# Reading a nanobody interface on a RelE/StbE toxin

A phenylalanine on one of the target's helices meets all three binding loops of our starting nanobody. That target is a bacterial mRNA interferase toxin of the RelE/StbE family, part of a type II toxin-antitoxin system.

Target sequence: MYTLSWSNGFRRGFKKATRKDPVLQEKIFSALEKLSREPFDPSLKAHKLHGKLIGLWACQVEYDCRIVFTFDKDPDSGKDLIVLVDIGKHDEVY

Starting nanobody: EVQLVESGGGLVQPGGSLRLSCAASGFNLEFFSMSWVRQAPGKGLEWIGRIDFFGDTSYNPSLKSLVTISRDNSKNTLYLQMNSLRAEDTATYYCARENRLTGAFDYWGQGTTVTVSS

Predicted starting complex, target first:
């Protein structure tokens, strides 16, 4: 089980994506809960990113909405982290 | 099923401090805005403050200097730290979950009673 860390970029992307879209908001929360427990659940379609985004991962909330994240470890506690980097439509996060 | 259970209430002397807990089950409290609300005997409900799913807090201005809301997501537990308690802080204290769609409080705990008396 991973602790989620909300970066400022992710917070901004979340607010933008969910403005007047409560259905997407619920899908995002469902994906985040699954990501924290089972980041490689097949339904998330998690995969490594390439090029300038190397070292990051993406998973799918719906066909045109993705979460960008990375794995890390809390230096103080040693707990496993997922750092939530960005979220949005394909054209907005690449 | 969603449940909220408050604890940590009791008798305290004026000027004392107390930390209340709200244990959540049936949902992950990390992904909801959560509030503390109190009701003094014979009085209406008074909102104390909230913590949103980003972890940002906001408070009733009249109580802001006296209270701190926090959470421990690993324990699925919400906290209310109260300081410099006075007799008028005698109340039943509730935690409540905000509905993500409507903003209304959809689930409440049973409450825990704080009595401030010498």

Numbering runs sequentially along each chain, with no antibody scheme, making that phenylalanine target F29. Every structure and every change in binding here is computed rather than measured. Each trial makes substitutions in the reference, the best design so far, and is judged against it. The starting nanobody is our first reference.

## Trial 1: F53M

Q: Give me a call on F53M: keep, cut, or indifferent?

A: Cut; predicted binding worsens sharply. Binder F53, in CDR2, rests against target F14 and F29, and with methionine the nanobody has no reliable placement. Methionine is hydrophobic too, but its flexible chain may be a poor replacement for a flat ring among aromatic neighbours.

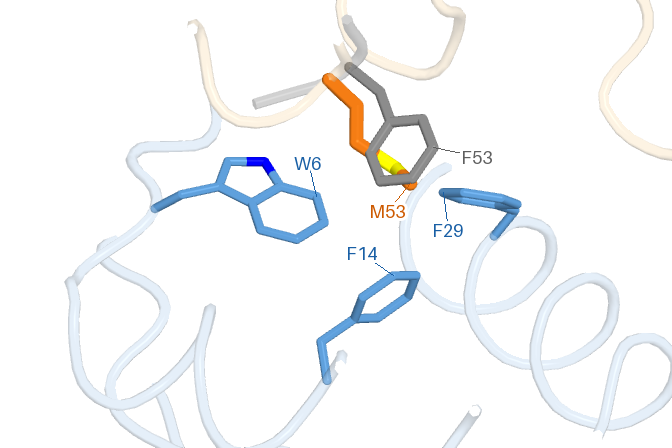
F53M beside target W6, F14 and F29, with the old side chain gray, the new one orange and target residues blue. Throughout, dashed lines are the polar contacts of just the one model drawn; a bond that most other predictions lack is treated as absent in the text.

## Trial 2: R100Y

Q: Is the R100Y variant going to bind the target worse?

A: Yes, far worse, by prediction. Binder R100, in CDR3, forms a salt bridge with target E26, makes a backbone hydrogen bond to Q25 and lies against F29. Tyrosine cannot supply the positive charge, which may be part of why no convincing complex emerges.

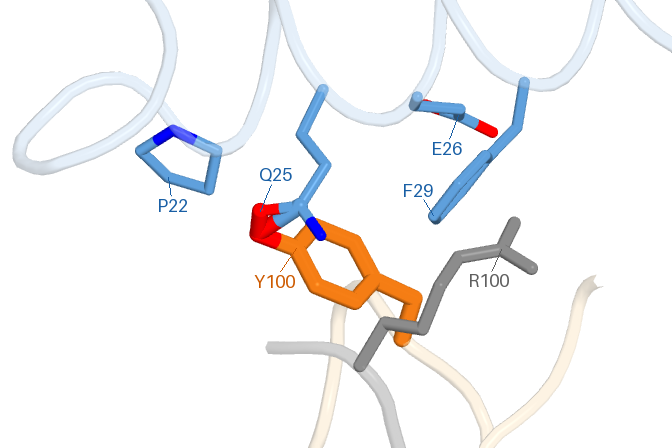
R100Y with target P22, Q25, E26 and F29.

## Trial 3: R100K

Q: What's R100K likely to do to binding?

A: Likely diminish it greatly, and the modelled placement becomes uncertain. Lysine keeps the charge, so charge alone seems insufficient. Arginine's longer reach and flat guanidinium group may let it engage target E26 and F29 together.

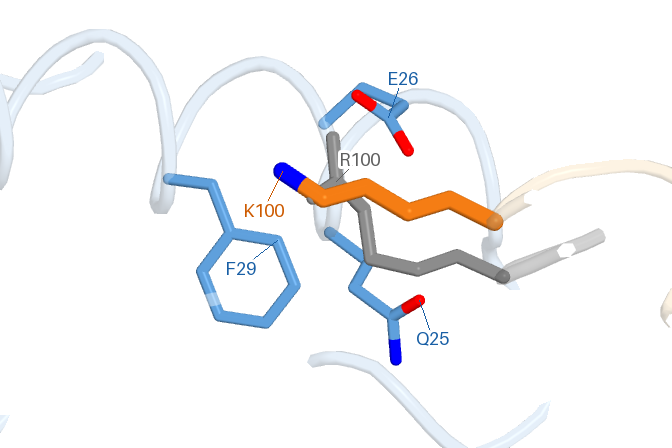
R100K with target Q25, E26 and F29.

## Trial 4: R100F

Q: Sort R100F into one of three bins: stronger binder, weaker binder, or no change.

A: A much weaker binder is predicted, with no dependable structure to inspect. A ring could in principle stack on target F29, but it cannot replace the salt bridge to E26. Arginine stays.

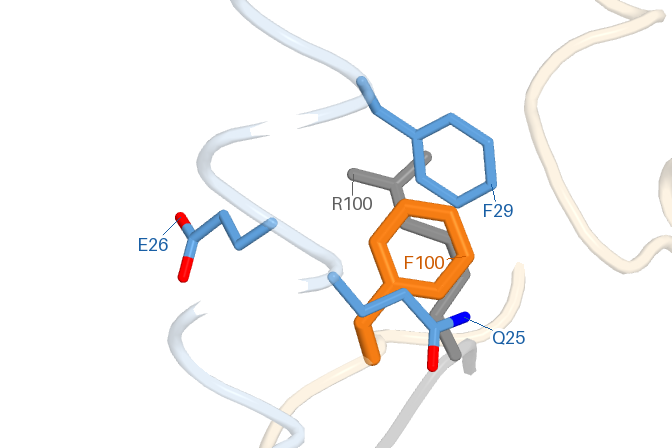
R100F near target Q25, E26 and F29.

## Trial 5: F54R

Q: Your call on F54R: keep, cut, or indifferent?

A: Cut; computed binding falls steeply. Binder F54, in CDR2, nestles against target W6, R11, F14 and K15, with a backbone hydrogen bond to R11. The variant's position is unresolved, but arginine plausibly sacrifices ring packing while bringing positive charge toward two positive residues.

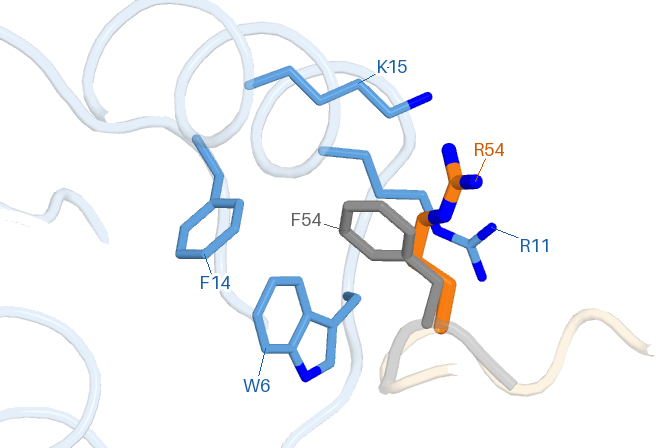
F54R laid onto the earlier design's pose, with target W6, R11, F14 and K15.

## Trial 6: L101V

Q: Will the L101V variant bind the target worse?

A: No, about equally in the prediction. Binder L101, in CDR3, contacts target P22, and the shorter valine does too. Either hydrophobic side chain appears adequate for this small contact, and the reference keeps leucine.

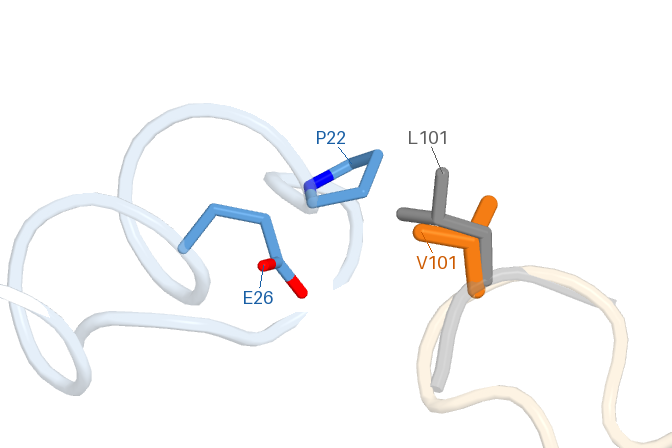
L101V with target P22 and E26.

## Trial 7: N28S+F53Y

Q: What's N28S+F53Y likely to do to binding?

A: Likely enhance it, says the prediction, and this becomes the reference. Binder position 28, in CDR1, only grazes target E33 before and after. Binder Y53 preserves the ring's contacts with target F14 and F29 while adding a hydroxyl. These similar contacts do not explain the gain, and neither substitution can take the credit alone.

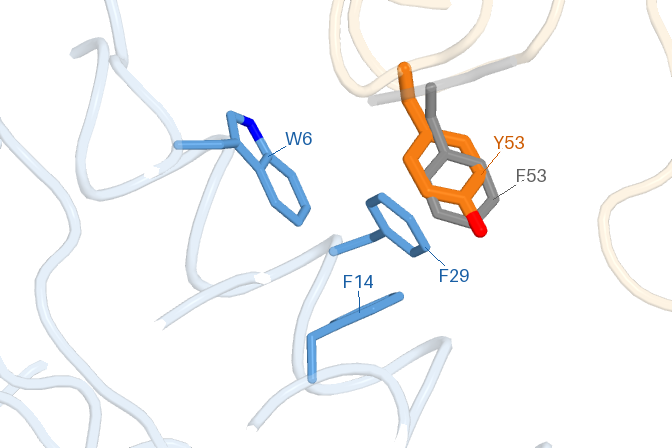
F53Y with target W6, F14 and F29.

## Trial 8: F31L

Q: Which bin takes F31L: stronger binder, weaker binder, or no change?

A: Stronger binder, as modelled, so F31L joins the reference. Binder F31, in CDR1, touches target L4, F29, L32 and E33; leucine gives up L4 and retains the rest. Meanwhile, binder E30 now leans on target L4 and hydrogen bonds to its backbone, and binder Y53 gains a backbone hydrogen bond to target W6. The smaller side chain may let both loops settle against that strand.

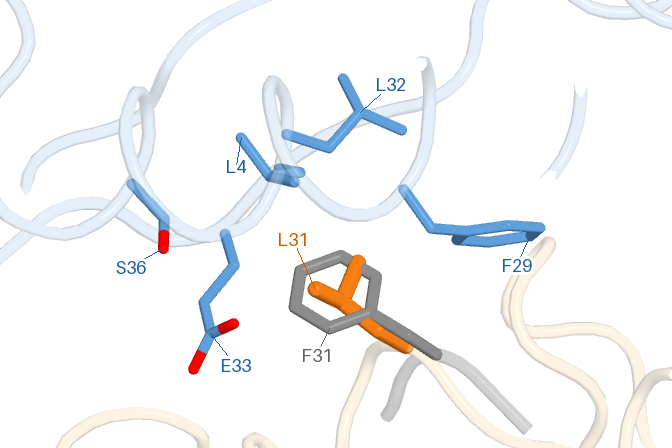
F31L with target L4, F29, L32, E33 and S36.

## Trial 9: Y53W+D56A

Q: Give me a call on Y53W+D56A: keep, cut, or indifferent?

A: Cut; expected binding is far worse, with no clear bound arrangement. In the reference, binder Y53 sits among target W6, F14 and F29, while binder D56, also in CDR2, forms a salt bridge with target R11. Tryptophan may crowd its neighbours and alanine removes the charge, but we cannot separate their effects.

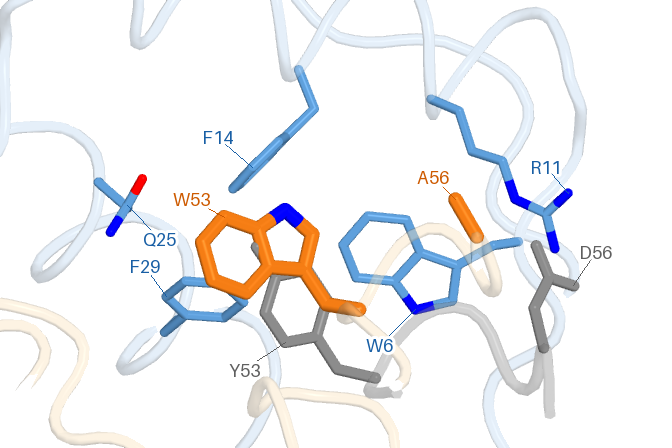
Y53W+D56A with target W6, R11, F14, Q25 and F29.

## Trial 10: D56I

Q: Is the D56I variant going to bind the target worse?

A: Yes, much worse in the model, which cannot place it reliably. Only binder D56 changes this time. Isoleucine offers target R11 neither a negative charge nor a side-chain hydrogen bond, suggesting that the salt bridge matters.

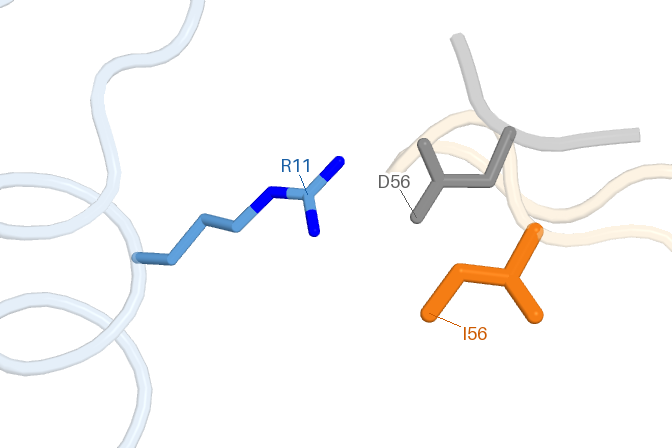
D56I with target R11.

## Trial 11: D56Y+L101I

Q: What is D56Y+L101I likely to do to binding?

A: Likely diminish it severely, with no trustworthy complex predicted. Tyrosine removes the charge facing target R11, whereas binder L101 only brushes target P22 and E26 in this reference. Suspicion falls on binder position 56, though a paired change cannot prove it.

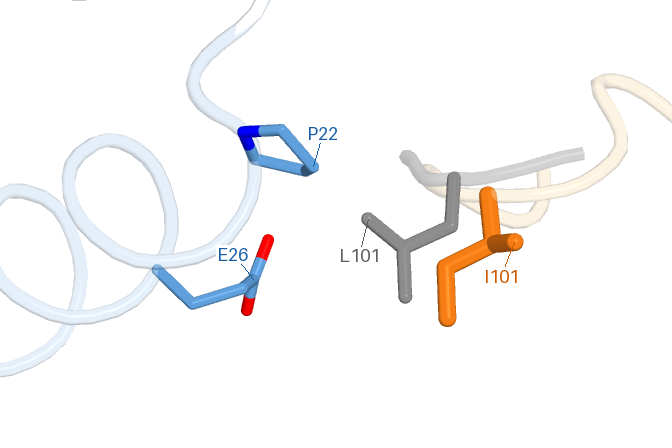
L101I laid onto the earlier design's pose, with target P22 and E26.

## Trial 12: F54Q

Q: Sort F54Q: stronger binder, weaker binder, or no change?

A: A far weaker binder, by computation, and its placement is doubtful. Binder F54 lies against target W6, R11 and K15 in the reference. Glutamine is neutral, so repulsion cannot account for both this result and F54R. Loss of the hydrophobic ring is the likelier shared cause.

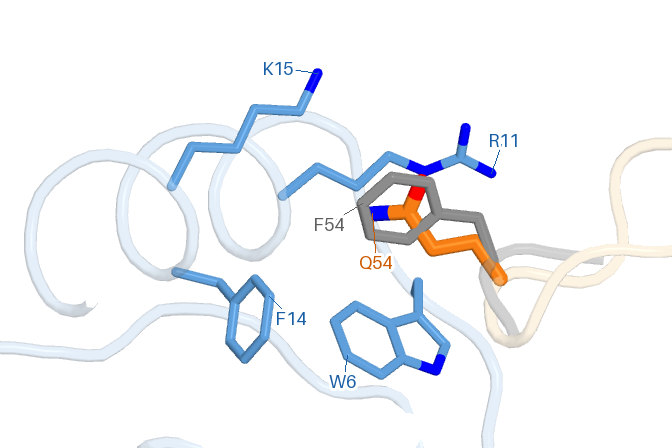
F54Q laid onto the earlier design's pose, with target W6, R11, F14 and K15.

## Trial 13: Y53D

Q: Keep, cut, or indifferent on Y53D?

A: Cut; modelled binding worsens greatly, leaving no settled geometry. Binder Y53 presents a broad ring to target W6, F14 and F29. Aspartate is short and charged, and would probably be costly to bury among them.

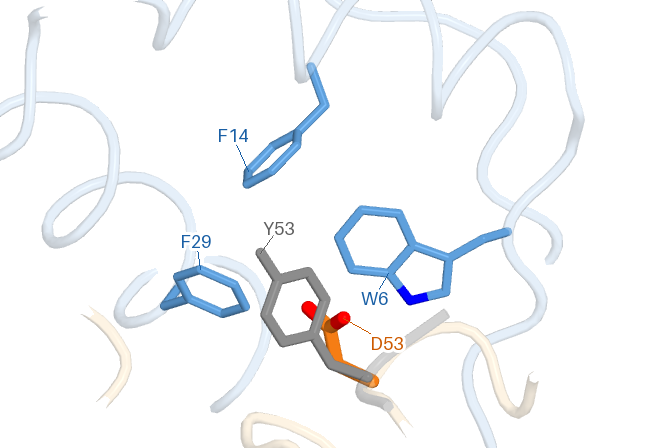
Y53D laid onto the earlier design's pose, with target W6, F14 and F29.

## Trial 14: Y53N

Q: Will the Y53N variant bind the target worse?

A: Yes, it is predicted to be far worse, again without a credible complex. Asparagine resembles aspartate but carries no charge. Together with methionine earlier, it suggests that the target's aromatic patch needs a ring at binder position 53.

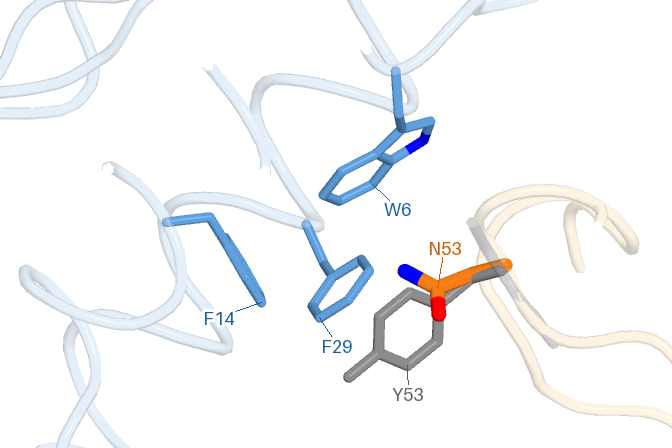
Y53N laid onto the earlier design's pose, with target W6, F14 and F29.

## Trial 15: L31W+F54S

Q: What's L31W+F54S likely to do to binding?

A: Likely diminish it; the computed loss is large and the new contacts are uncertain. Tryptophan adds bulk where binder L31 fits against target F29, L32 and E33. Serine removes the ring facing target W6, R11 and K15. Either or both could be responsible.

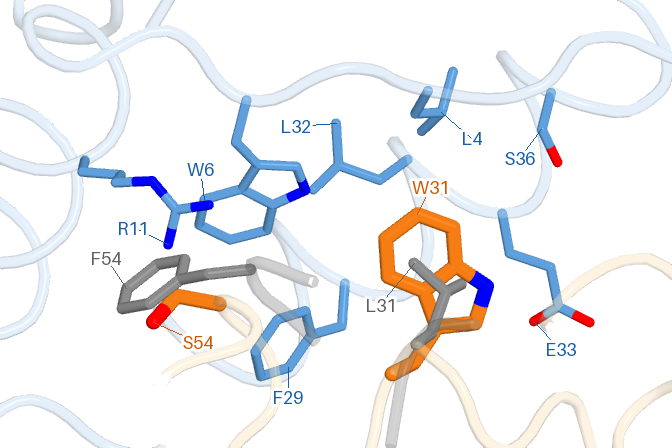
L31W+F54S with target L4, W6, R11, F29, L32, E33 and S36.

## Trial 16: D56Y

Q: Pick a bin for D56Y: stronger binder, weaker binder, or no change.

A: A much weaker binder is expected, with no well-defined placement. D56Y is therefore damaging even without L101I. As with isoleucine at binder position 56, losing the salt bridge to target R11 is a reasonable explanation.

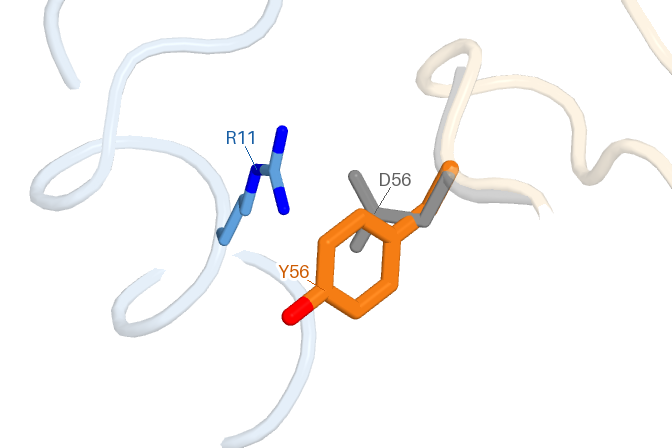
D56Y laid onto the earlier design's pose, with target R11.

## Trial 17: E30Q

Q: Give me a call on E30Q: keep, cut, or indifferent?

A: Keep; predicted binding improves greatly, giving us a new reference. Binder E30, in CDR1, rests on target L4 and hydrogen bonds to its backbone. Glutamine retains both contacts and adds a hydrogen bond to the backbone of target Y2. Its amide can donate as well as accept, whereas a carboxylate only accepts, so it probably complements exposed backbone better.

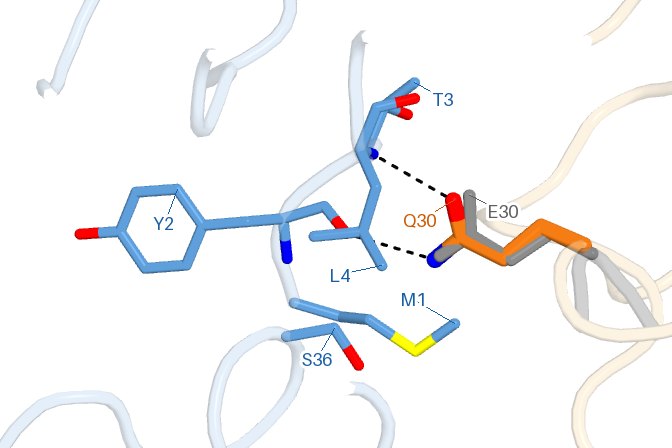
E30Q with target M1, Y2, T3, L4 and S36.

## Trial 18: R100F+D106T

Q: Is the R100F+D106T variant going to bind the target worse?

A: Yes, far worse as computed, with no secure placement. Binder D106, in CDR3, has no lasting target contact in the reference, while R100F removes the charge paired with target E26. R100F alone hurts an earlier reference and could suffice here; the effect of D106T remains unknown.

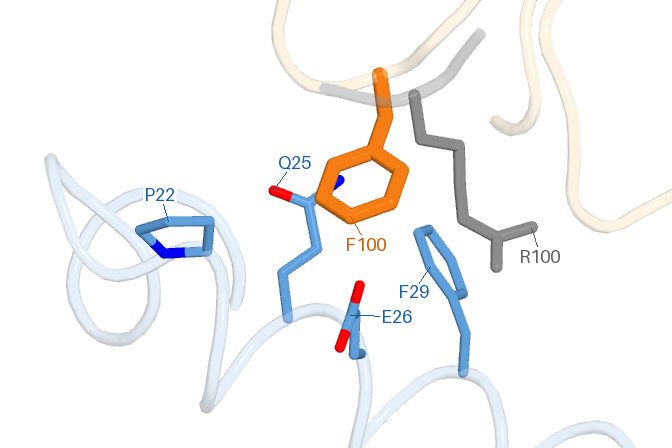
R100F with target P22, Q25, E26 and F29.

## Trial 19: R100T

Q: What's R100T likely to do to binding?

A: Likely diminish it, by a wide predicted margin, so the reference stands. Binder T100 retains the backbone hydrogen bond to target Q25 but loses the salt bridge to E26 and the packing against F29. Arginine's value therefore seems to lie in its side-chain contacts.

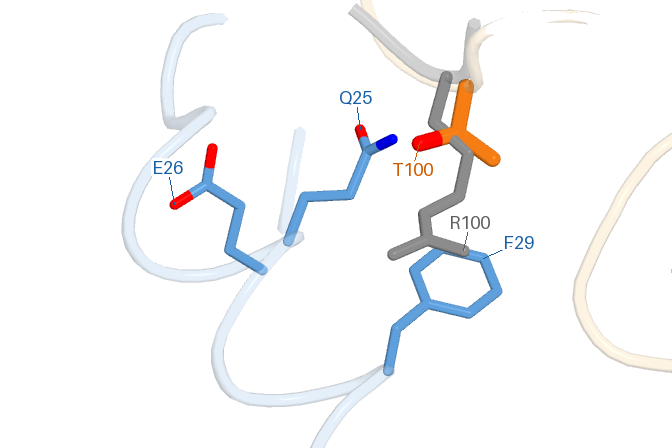
R100T with target Q25, E26 and F29.

## What this target wants from a binder

The best design overall carries N28S+E30Q+F31L+F53Y. It is predicted to bind far better than the start, and its interface is modelled with confidence.

Final sequence: EVQLVESGGGLVQPGGSLRLSCAASGFSLQLFSMSWVRQAPGKGLEWIGRIDYFGDTSYNPSLKSLVTISRDNSKNTLYLQMNSLRAEDTATYYCARENRLTGAFDYWGQGTTVTVSS

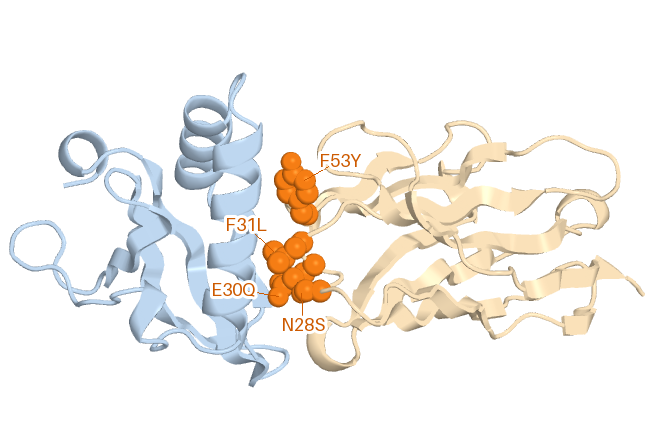
The whole final complex, with the target pale blue, the binder pale orange and side chains that differ from the start as orange spheres.

In CDR2, the predictions favor two rings and an acid: tyrosine or phenylalanine at binder position 53 against target F14 and F29, phenylalanine at 54 against target W6, R11 and K15, and aspartate at 56 opposite target R11. In CDR3, they favor arginine at 100, engaging target Q25, E26 and F29, while 101 accepts leucine or valine.

In CDR1, they favor glutamine at 30 to pair with the backbone of target Y2 and L4, and leucine over phenylalanine at 31 against the target's helix. Serine at binder position 28 is carried along without evidence of its own benefit.

The predictions argue against removing either CDR2 ring, trading binder D56 for a bulky neutral side chain, or replacing binder R100, even with lysine.